Here is the target, an MnmC-like methyltransferase domain-containing protein from an unclassified Mesorhizobium, possibly just one domain of it: MHLSIEPLNGVKGLPLGSSKATVRSFFSGELKVFRRSPTSVPADHWPDLGVFAYYKADGALEALEFTSPAILELGGASLFPISMEVALRFLRQTDPHVKVEIDSAISNALGISIWTAIGKEADSQVETLLLFGAGYYG

And here is the starting design, a minibinder of 65 residues: KEYFIEFDERLRNAKPKSPEEYYFVSMLRVLDGAIVSEEWFDEIMEEAEKFGLKDSIKIVGELNN

Structure prediction before any mutation:
């Protein structure tokens, strides 16, 4: 599924803060409901799309997480699938306060974080991309 | 009935051999420490068997309805 990122605000056609019903209407196909932990609000996953939706206690969409086979763009540029190297270059160029670790990076200014299981490999690909709103990490 | 699931180090560090395996492993890594329905867990285990990953997935708790 092709989606256009709107930093801090969601994806084109589906803003953060949208109701669970709106989110479930926007995405199609098989839906799996799960919880990230025993105390977490129930979350949604669309396996065929590579999409996870996370909600606040009141049911408002607070974050989207993406894996293969999702396809994401920002400002007309591909942002997923993408290598960690290229993605990190973009984040650093756009956000001077990006927080970088060996296997991850978080840009609070853009509301984007990226992760890879194999961060020590020269050809590491971004495995997951999280899109979140202001204040998500505090 | 729901299961609290975790994955071992082999799965956490797996280098998938195909696009299908990459898709599955990427999804599983998001679900590490998650709580899933028994029905979905059974589907996960069936798919994991296709890639020889069944032994890397553990039930660490059960939640009854």
């Amino acid at each position: 599924m092709h989606l256009s990122i709107e930093p801090l605000n969601g994806v084109k056609g589906l803003p953060l803060g949208s109701s669970k019903a709106t989110v479930r209407s926007f995405f199609s196909g098989e839906l799996k409901v799960f919880r990230r932990s025993p105390t977490s609000v129930p979350a949604d996953h669309w396996p065929d799309l590579g999409v996870f939706a996370y909600y606040k206690a009141d049911g408002a969409l607070e974050a989207l997480e993406f894996t293969s086979p999702a396809i994401l763009e920002l400002g007309g540029a591909s942002l997923f699938p993408i290598s960690m190297e290229v993605a990190l270059r973009f984040l650093r160029q756009t956000d001077p306060h990006v927080k970088v670790e060996i296997d991850s990076a978080i840009s609070n200014a853009l509301g984007i974080s990226i992760w890879t299981a194999i961060g020590k490999e020269a050809d590491s690909q971004v495995e997951t991309l999280l899109l979140f709103g202001a204040g998500y990490y505090g | 009935k729901e299961y609290f699931i975790e994955f071992d180090e082999r799965l956490r560090n797996a280098k998938p051999k195909s696009p299908e395996e990459y898709y599955f492993v990427s999804m599983l890594r998001v679900l590490d420490g998650a709580i899933v329905s028994e029905e979905w867990f059974d589907e996960i285990m069936e798919e994991a068997e296709k890639f020889g990953l069944k032994d890397s997935i553990k039930i660490v708790g059960e939640l009854n309805n």

All the structures we will look at were computed, and every change in binding reflects how a structure prediction model scored that variant's interface, with nothing measured at the bench.

Let's begin with the site. The target offered a patch of strands bearing the aromatic side chains F34, F52 and W115, along with H45 and the charged K32, R35 and E127. Around them lay loop residues such as E30, P38, T67, S68 and P69, and a helical stretch containing P47 and D48.

The binder laid its second helix across this surface, using Y22, Y23, S26, M27, R29, V30 and L31. Its second strand paired with the target's backbone at R35, while its third helix brought in W40 and E43. Each round tested a mutation on the baseline, meaning the best design up to that point.

## Round 1: Y22->K

We start in the binder's second helix with Y22->K, which was predicted to be very harmful. The tyrosine had rested against the target's S68, whereas the lysine found no lasting partner. The binder's S26 also lost touch with the target's E127. A broad ring probably covered this loop surface in a way that a thin, flexible chain could not. We kept the tyrosine.

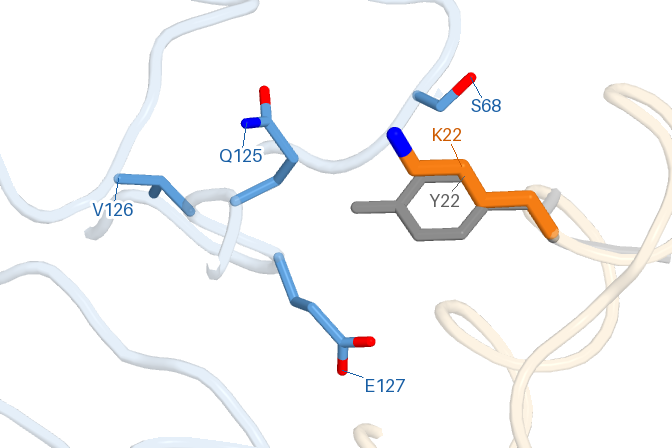
Y22->K near the target's S68, Q125, V126 and E127, with the old side chain in gray, the new one in orange and target residues in blue. In every panel, a dashed line is a polar contact in that particular model; the text follows the consensus of the predictions, so the two can differ.

## Round 2: E43->R

Next came a charge reversal in the third helix, E43->R, and the predicted effect was strongly negative. The binder's glutamate had formed a salt bridge with the target's K32 while sitting near the like-charged E30. Arginine turned that around, bridging to E30 and facing the positive K32. On paper this looks like an even trade, so the result suggests that K32 was the more valuable partner. The glutamate stayed.

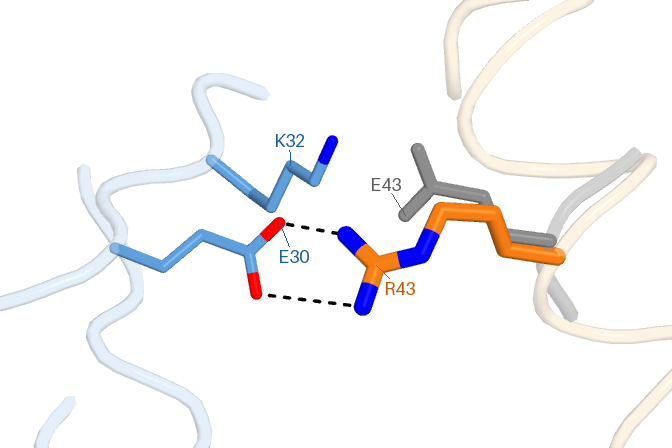
E43->R beside the target's E30 and K32.

## Round 3: I35->V

On the binder's second strand, I35->V was expected to help. Both residues made a backbone hydrogen bond with the target's R35 and lay against R35 and P38. Valine gave up the contact with the target's S37, while the neighboring binder residue, A34, gained one with the target's R36.

Valine is branched at the beta carbon like isoleucine, which suits a strand, but it is one carbon smaller. Perhaps that let the two strands settle together more comfortably. This variant became the baseline.

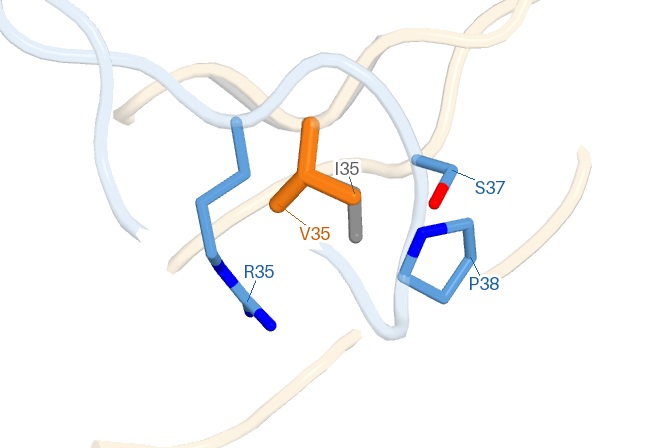
I35->V with the target's R35, S37 and P38.

## Round 4: R29->Q

Back in the second helix, R29->Q was far inferior by the score. The binder's arginine had stretched along the target's W115 and A117 and made a salt bridge with E127. Glutamine, shorter and neutral, retained only W115. Elsewhere, the binder's K15 came away from the target's I118 and its S26 from E127, although its A34 picked up the target's F34. Arginine seems to have supplied both reach and a matching charge, and we held on to it.

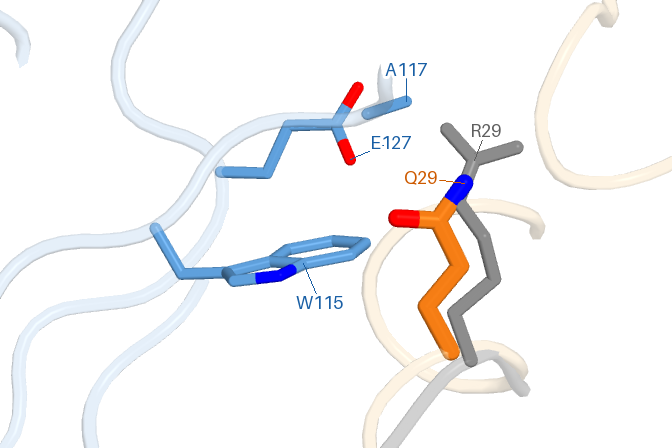
R29->Q among the target's W115, A117 and E127.

## Round 5: V35->E

V35->E put an acid on the binder's pairing strand and was expected to hurt badly. The glutamate preserved the backbone hydrogen bond and even formed a salt bridge with the target's R35. But it lost the target's P38, the binder's E2 lost its own bridge to R35, and the binder's A34 parted from the target's R36. In effect, the new ion pair seems to have displaced an existing one, at the price of a nonpolar contact. Valine remained.

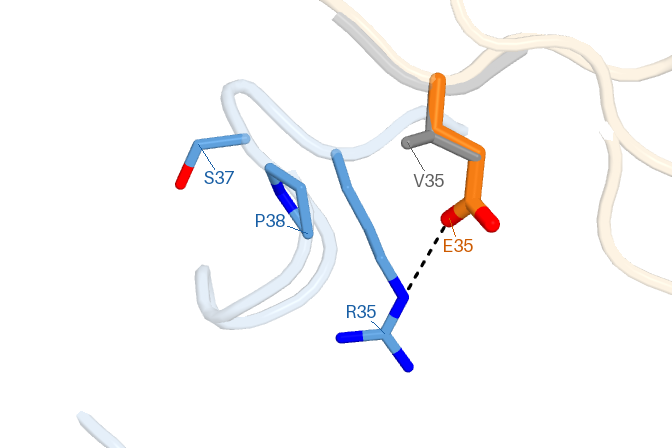
V35->E alongside the target's R35, S37 and P38.

## Round 6: L31->I

L31->I, in the second helix, was predicted to be harmless, though no improvement. Isoleucine met the target's F34 as leucine had, and the binder's A34 also came into contact with that ring. Apparently the ring could accept either shape of hydrophobic side chain. The baseline kept its leucine.

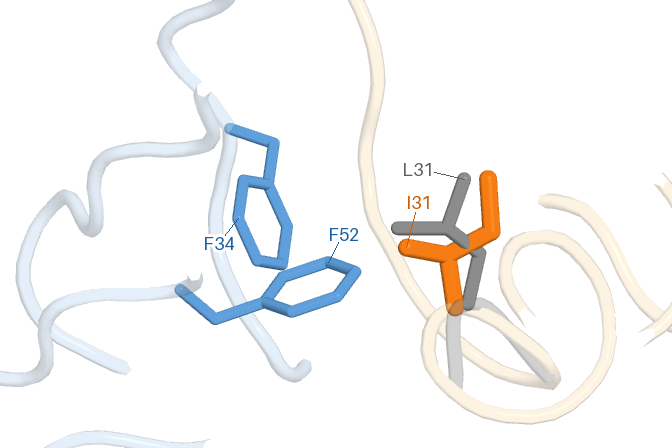
L31->I near the target's F34 and F52.

## Round 7: V36->F

For V36->F, on the second strand, the predicted effect was heavily negative. The binder's valine had only grazed the target's F34, and phenylalanine made fuller contact with it. That gain does not explain the outcome. One possibility is that the large ring was hard to accommodate without straining the strand or the binder's own core. We stayed with valine.

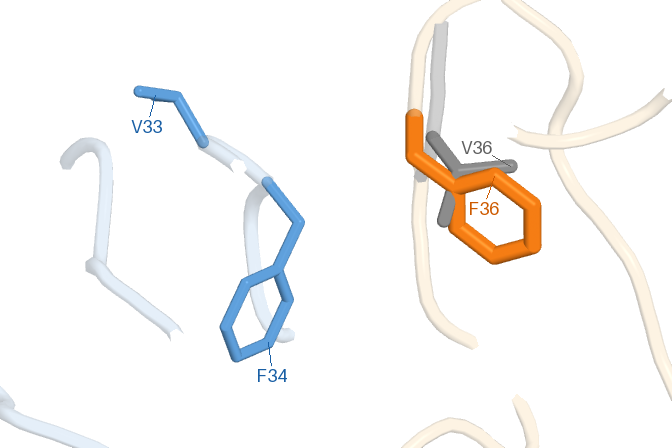
V36->F next to the target's V33 and F34.

## Round 8: V35->D

A shorter acid on the same strand, V35->D, was predicted to be very harmful. Like glutamate, aspartate kept the backbone hydrogen bond, bridged to the target's R35 and lost P38. Farther away, the binder's K15 lost the target's I118.

This time the binder's E2 kept its salt bridge, so competition for R35 cannot account for both acids. What they shared was a charge in place of a nonpolar group beside P38, and that is the likelier cost. Aspartate is also a poor strand former. The baseline was unchanged.

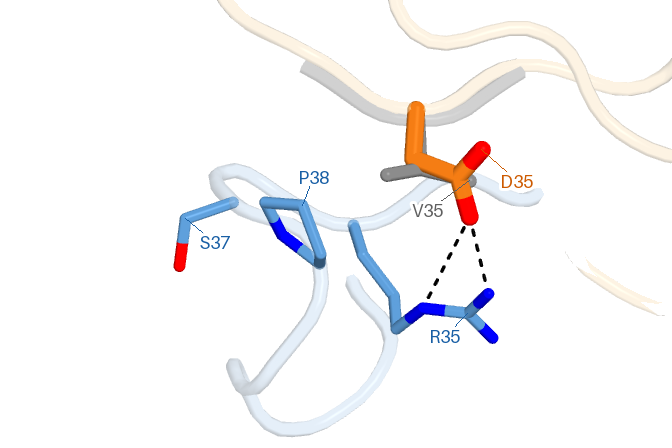
V35->D facing the target's R35, S37 and P38.

## Round 9: A34->S

One position earlier on the binder, A34->S had an essentially neutral predicted effect. Alanine had touched the target's R36, and serine touched both R36 and the target's F34. The added hydroxyl found no hydrogen bond across the interface, which may be why it brought no benefit. We retained alanine.

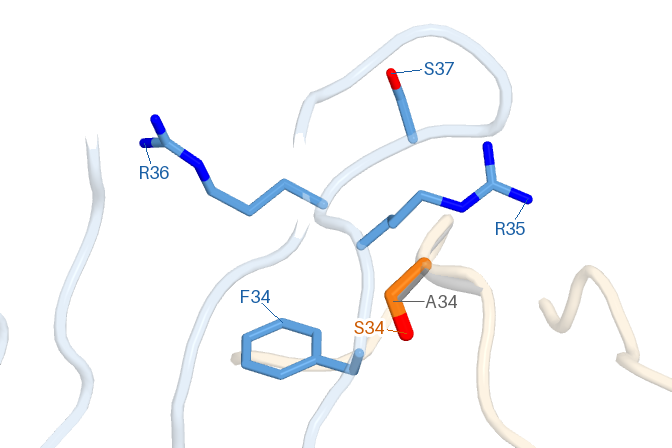
A34->S by the target's F34, R35, R36 and S37.

## Round 10: L31->V

Returning to the second helix, we have L31->V, which was about level with the baseline by the score. Although a carbon smaller than leucine, valine still reached the target's F34. Keeping that hydrophobic contact appears to have mattered more than the exact side chain providing it. Leucine stayed in place.

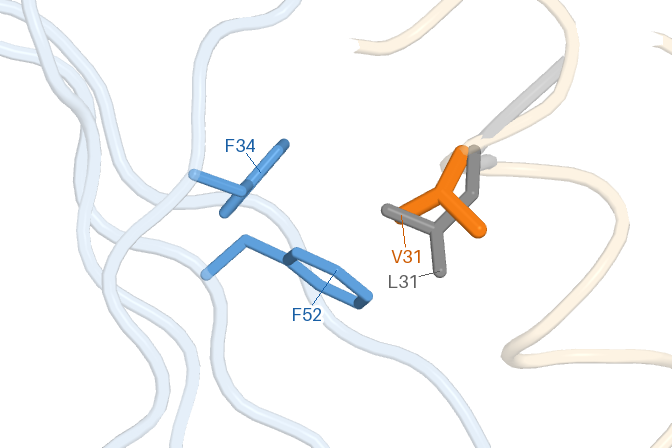
L31->V with the target's F34 and F52.

## Round 11: W40->Y

In the third helix, W40->Y was expected to hurt. The binder's tryptophan had spanned the target's K32, F34 and H45. Tyrosine stayed against K32 and made a hydrogen bond to H45, but no longer covered F34. The binder's A34 also lost the target's R36. The new hydrogen bond presumably could not repay the loss of tryptophan's wide surface, and the mutation was dropped.

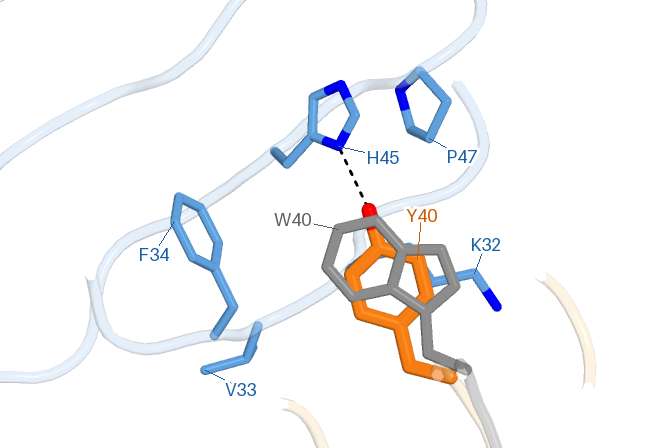
W40->Y amid the target's K32, V33, F34, H45 and P47.

## Round 12: L31->A

L31->A trimmed this helix position to a methyl group, and the variant was markedly inferior by the score. Alanine had no consistent contact with the target, whereas leucine, isoleucine and valine had all reached the target's F34. Alanine is very comfortable in helices, so the missing hydrophobic contact is the natural explanation. Again we kept leucine.

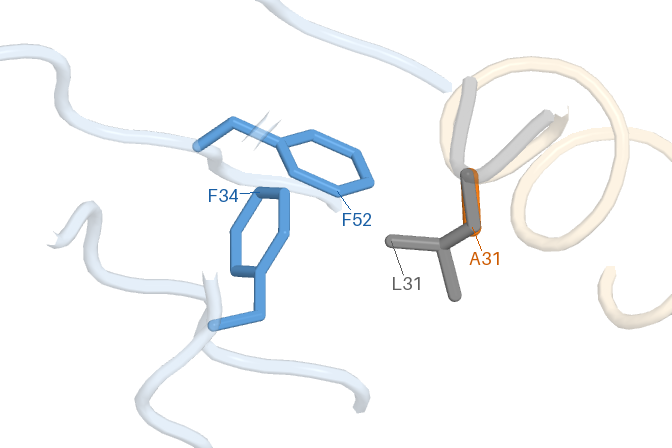
L31->A opposite the target's F34 and F52.

## Round 13: F4->L

Now to the binder's first strand, where F4->L was expected to make no real difference. Phenylalanine and leucine both leaned on the target's P38. Proline can pair with aromatic or aliphatic neighbors, and here the aromatic ring seemed dispensable. With nothing gained, phenylalanine remained.

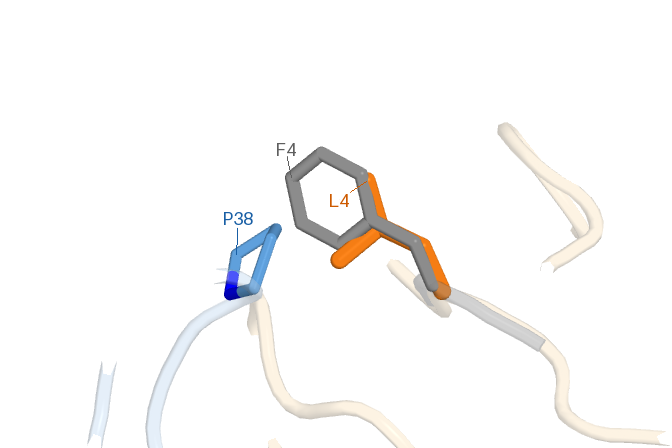
F4->L against the target's P38.

## Round 14: A14->S

A14->S, in a binder loop, was predicted to be harmful. Both side chains merely brushed the target's I118, and the only other change was a gained contact between the binder's S26 and the target's T67. The contacts offer no explanation for this one. We left the alanine alone.

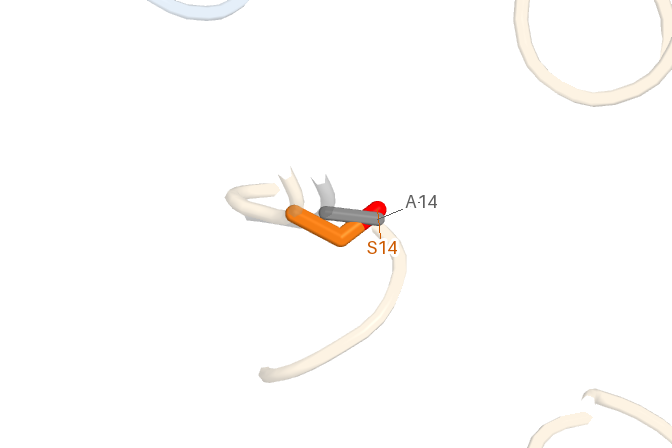
A14->S, with no target residue close enough to be drawn.

## Round 15: Y23->R

Y23->R, in the second helix, was predicted to be helpful. The binder's tyrosine had hydrogen-bonded to the backbone of the target's P47 and lain against S68 and P69. Arginine did all of that and added a salt bridge with the target's D48. The binder's S26 gained contact with the target's T67 as well.

Compare this with the acids at binder position 35, which bought a salt bridge by giving up a contact. Here the long arginine took over the old job and added to it, which probably explains the gain. The new baseline carried I35->V + Y23->R.

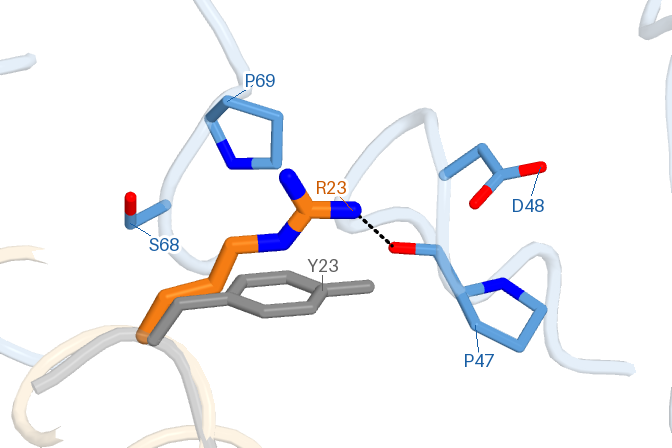
Y23->R with the target's P47, D48, S68 and P69.

## Round 16: F4->K

With F4->K on the first strand, the predicted effect was negative. Lysine still touched the target's P38, and the binder's L63 and A34 gained contacts with the target's P38 and F34, respectively. However, the binder's R23 lost its bonds to the target's P47 and D48, and its S26 lost the target's E127.

Since leucine had been tolerated here, the position seems to prefer a nonpolar residue, and the charge may have shifted how the whole binder sat. Phenylalanine stayed.

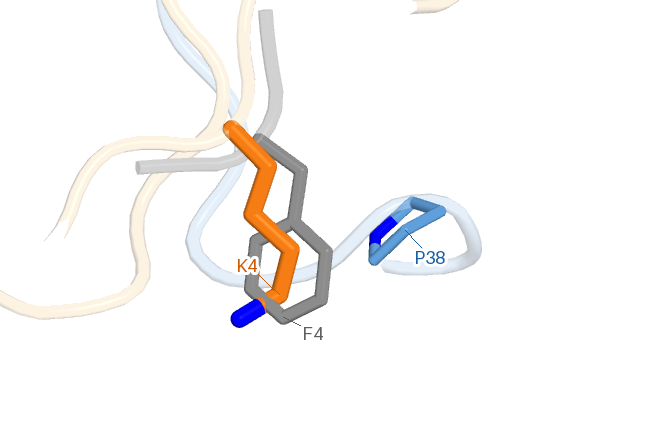
F4->K beside the target's P38.

## Round 17: S26->V

In the middle of the second helix, S26->V was inferior by the score. Valine touched the target's T67 and E127, just as serine had. The losses came elsewhere: the binder's R23 gave up its bridge to the target's D48, its V30 left the target's E65, and its A34 left R36. A bulkier, branched residue may have nudged the helix away from this polar patch. We kept serine.

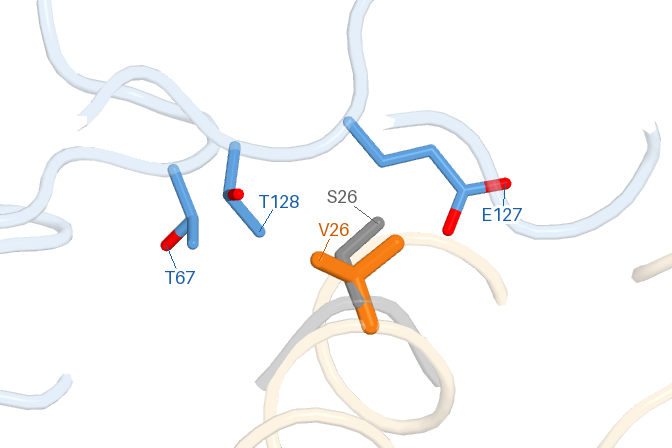
S26->V near the target's T67, E127 and T128.

## Round 18: R29->I

One turn along the helix, R29->I was expected to hurt. Isoleucine held on to the target's A117 but lost W115 and the salt bridge with E127. The binder's R12 and Y22 gained contacts with the target's A117 and E127, respectively, while its R23, S26 and A34 lost their links to P47, E127 and R36.

The predicted penalty was smaller than for glutamine, but neither replacement covered both W115 and A117 or paired with the acid. That again points to length and charge together, and arginine remained.

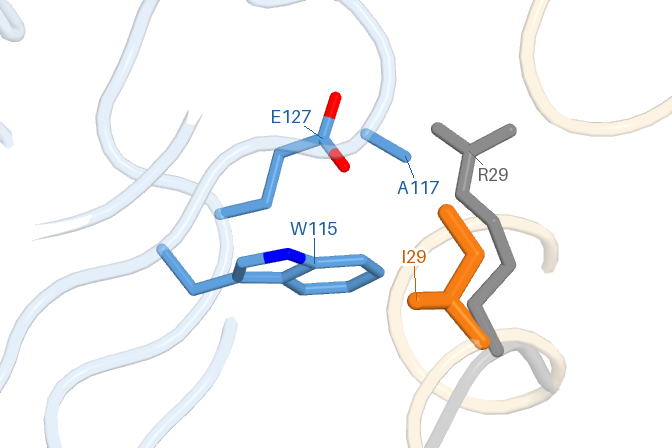
R29->I among the target's W115, A117 and E127.

## Round 19: V35->T

V35->T, on the pairing strand, was predicted to be harmful, though less so than the acids. Threonine has nearly valine's shape, with a hydroxyl replacing a methyl. It kept the backbone hydrogen bond and side-chain contact with the target's R35 but lost P38. The binder's L63 picked up that proline, while its A34 lost the target's R36. Every polar residue tried here let go of P38, which suggests that a branched shape needed to be nonpolar too. Valine stayed.

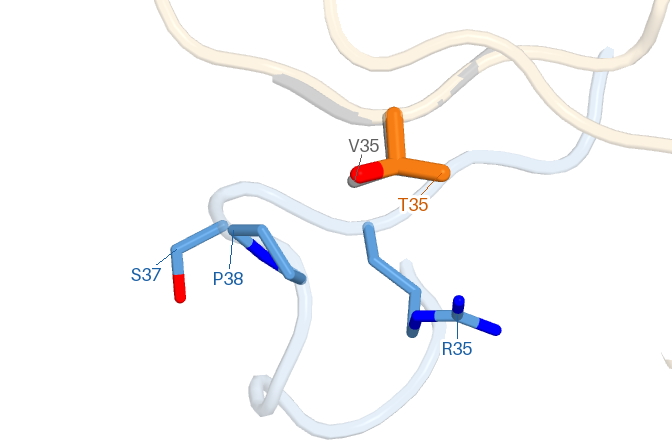
V35->T with the target's R35, S37 and P38.

## What the predictions favor

The best design overall carried I35->V + Y23->R. It was superior to the start by the score, and its interface was predicted with confidence.

Here is its sequence: KEYFIEFDERLRNAKPKSPEEYRFVSMLRVLDGAVVSEEWFDEIMEEAEKFGLKDSIKIVGELNN

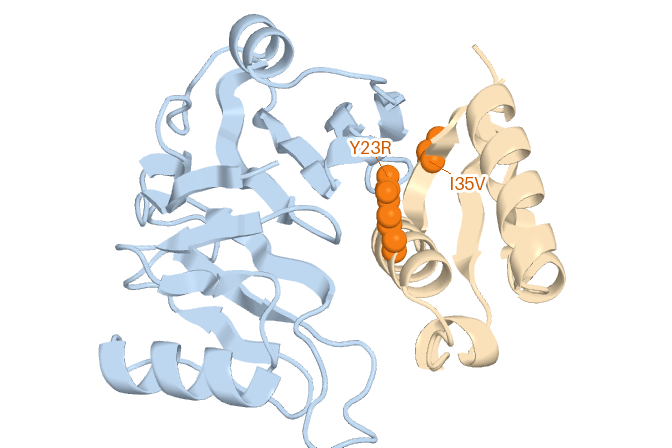
The whole final complex, with the target in pale blue, the binder in pale orange and the side chains that differ from the start as orange spheres.

So what did this target want from a binder? Along the second helix, the predictions favored tyrosine at 22 against the target's S68, a small serine at 26, and arginines at 23 and 29, where they could lie along the surface and reach the target's D48 and E127. Binder position 31 needed enough hydrophobic bulk to meet the target's F34, with leucine, isoleucine or valine all serving.

On the strands, the predictions favored valine at binder position 35, paired with the backbone of the target's R35 and touching P38, and phenylalanine or leucine at 4. In the third helix, they favored tryptophan at 40 across the target's K32, F34 and H45, and glutamate at 43 opposite K32.

They argued against polar residues at binder position 35, lysine at 4 or 22, alanine at 31, extra bulk at 26 or 36, reversing the charge at 43 and, for unclear reasons, serine at 14. Above all, a new salt bridge or hydrogen bond was predicted to pay off only when the side chain also kept the contacts its predecessor had made.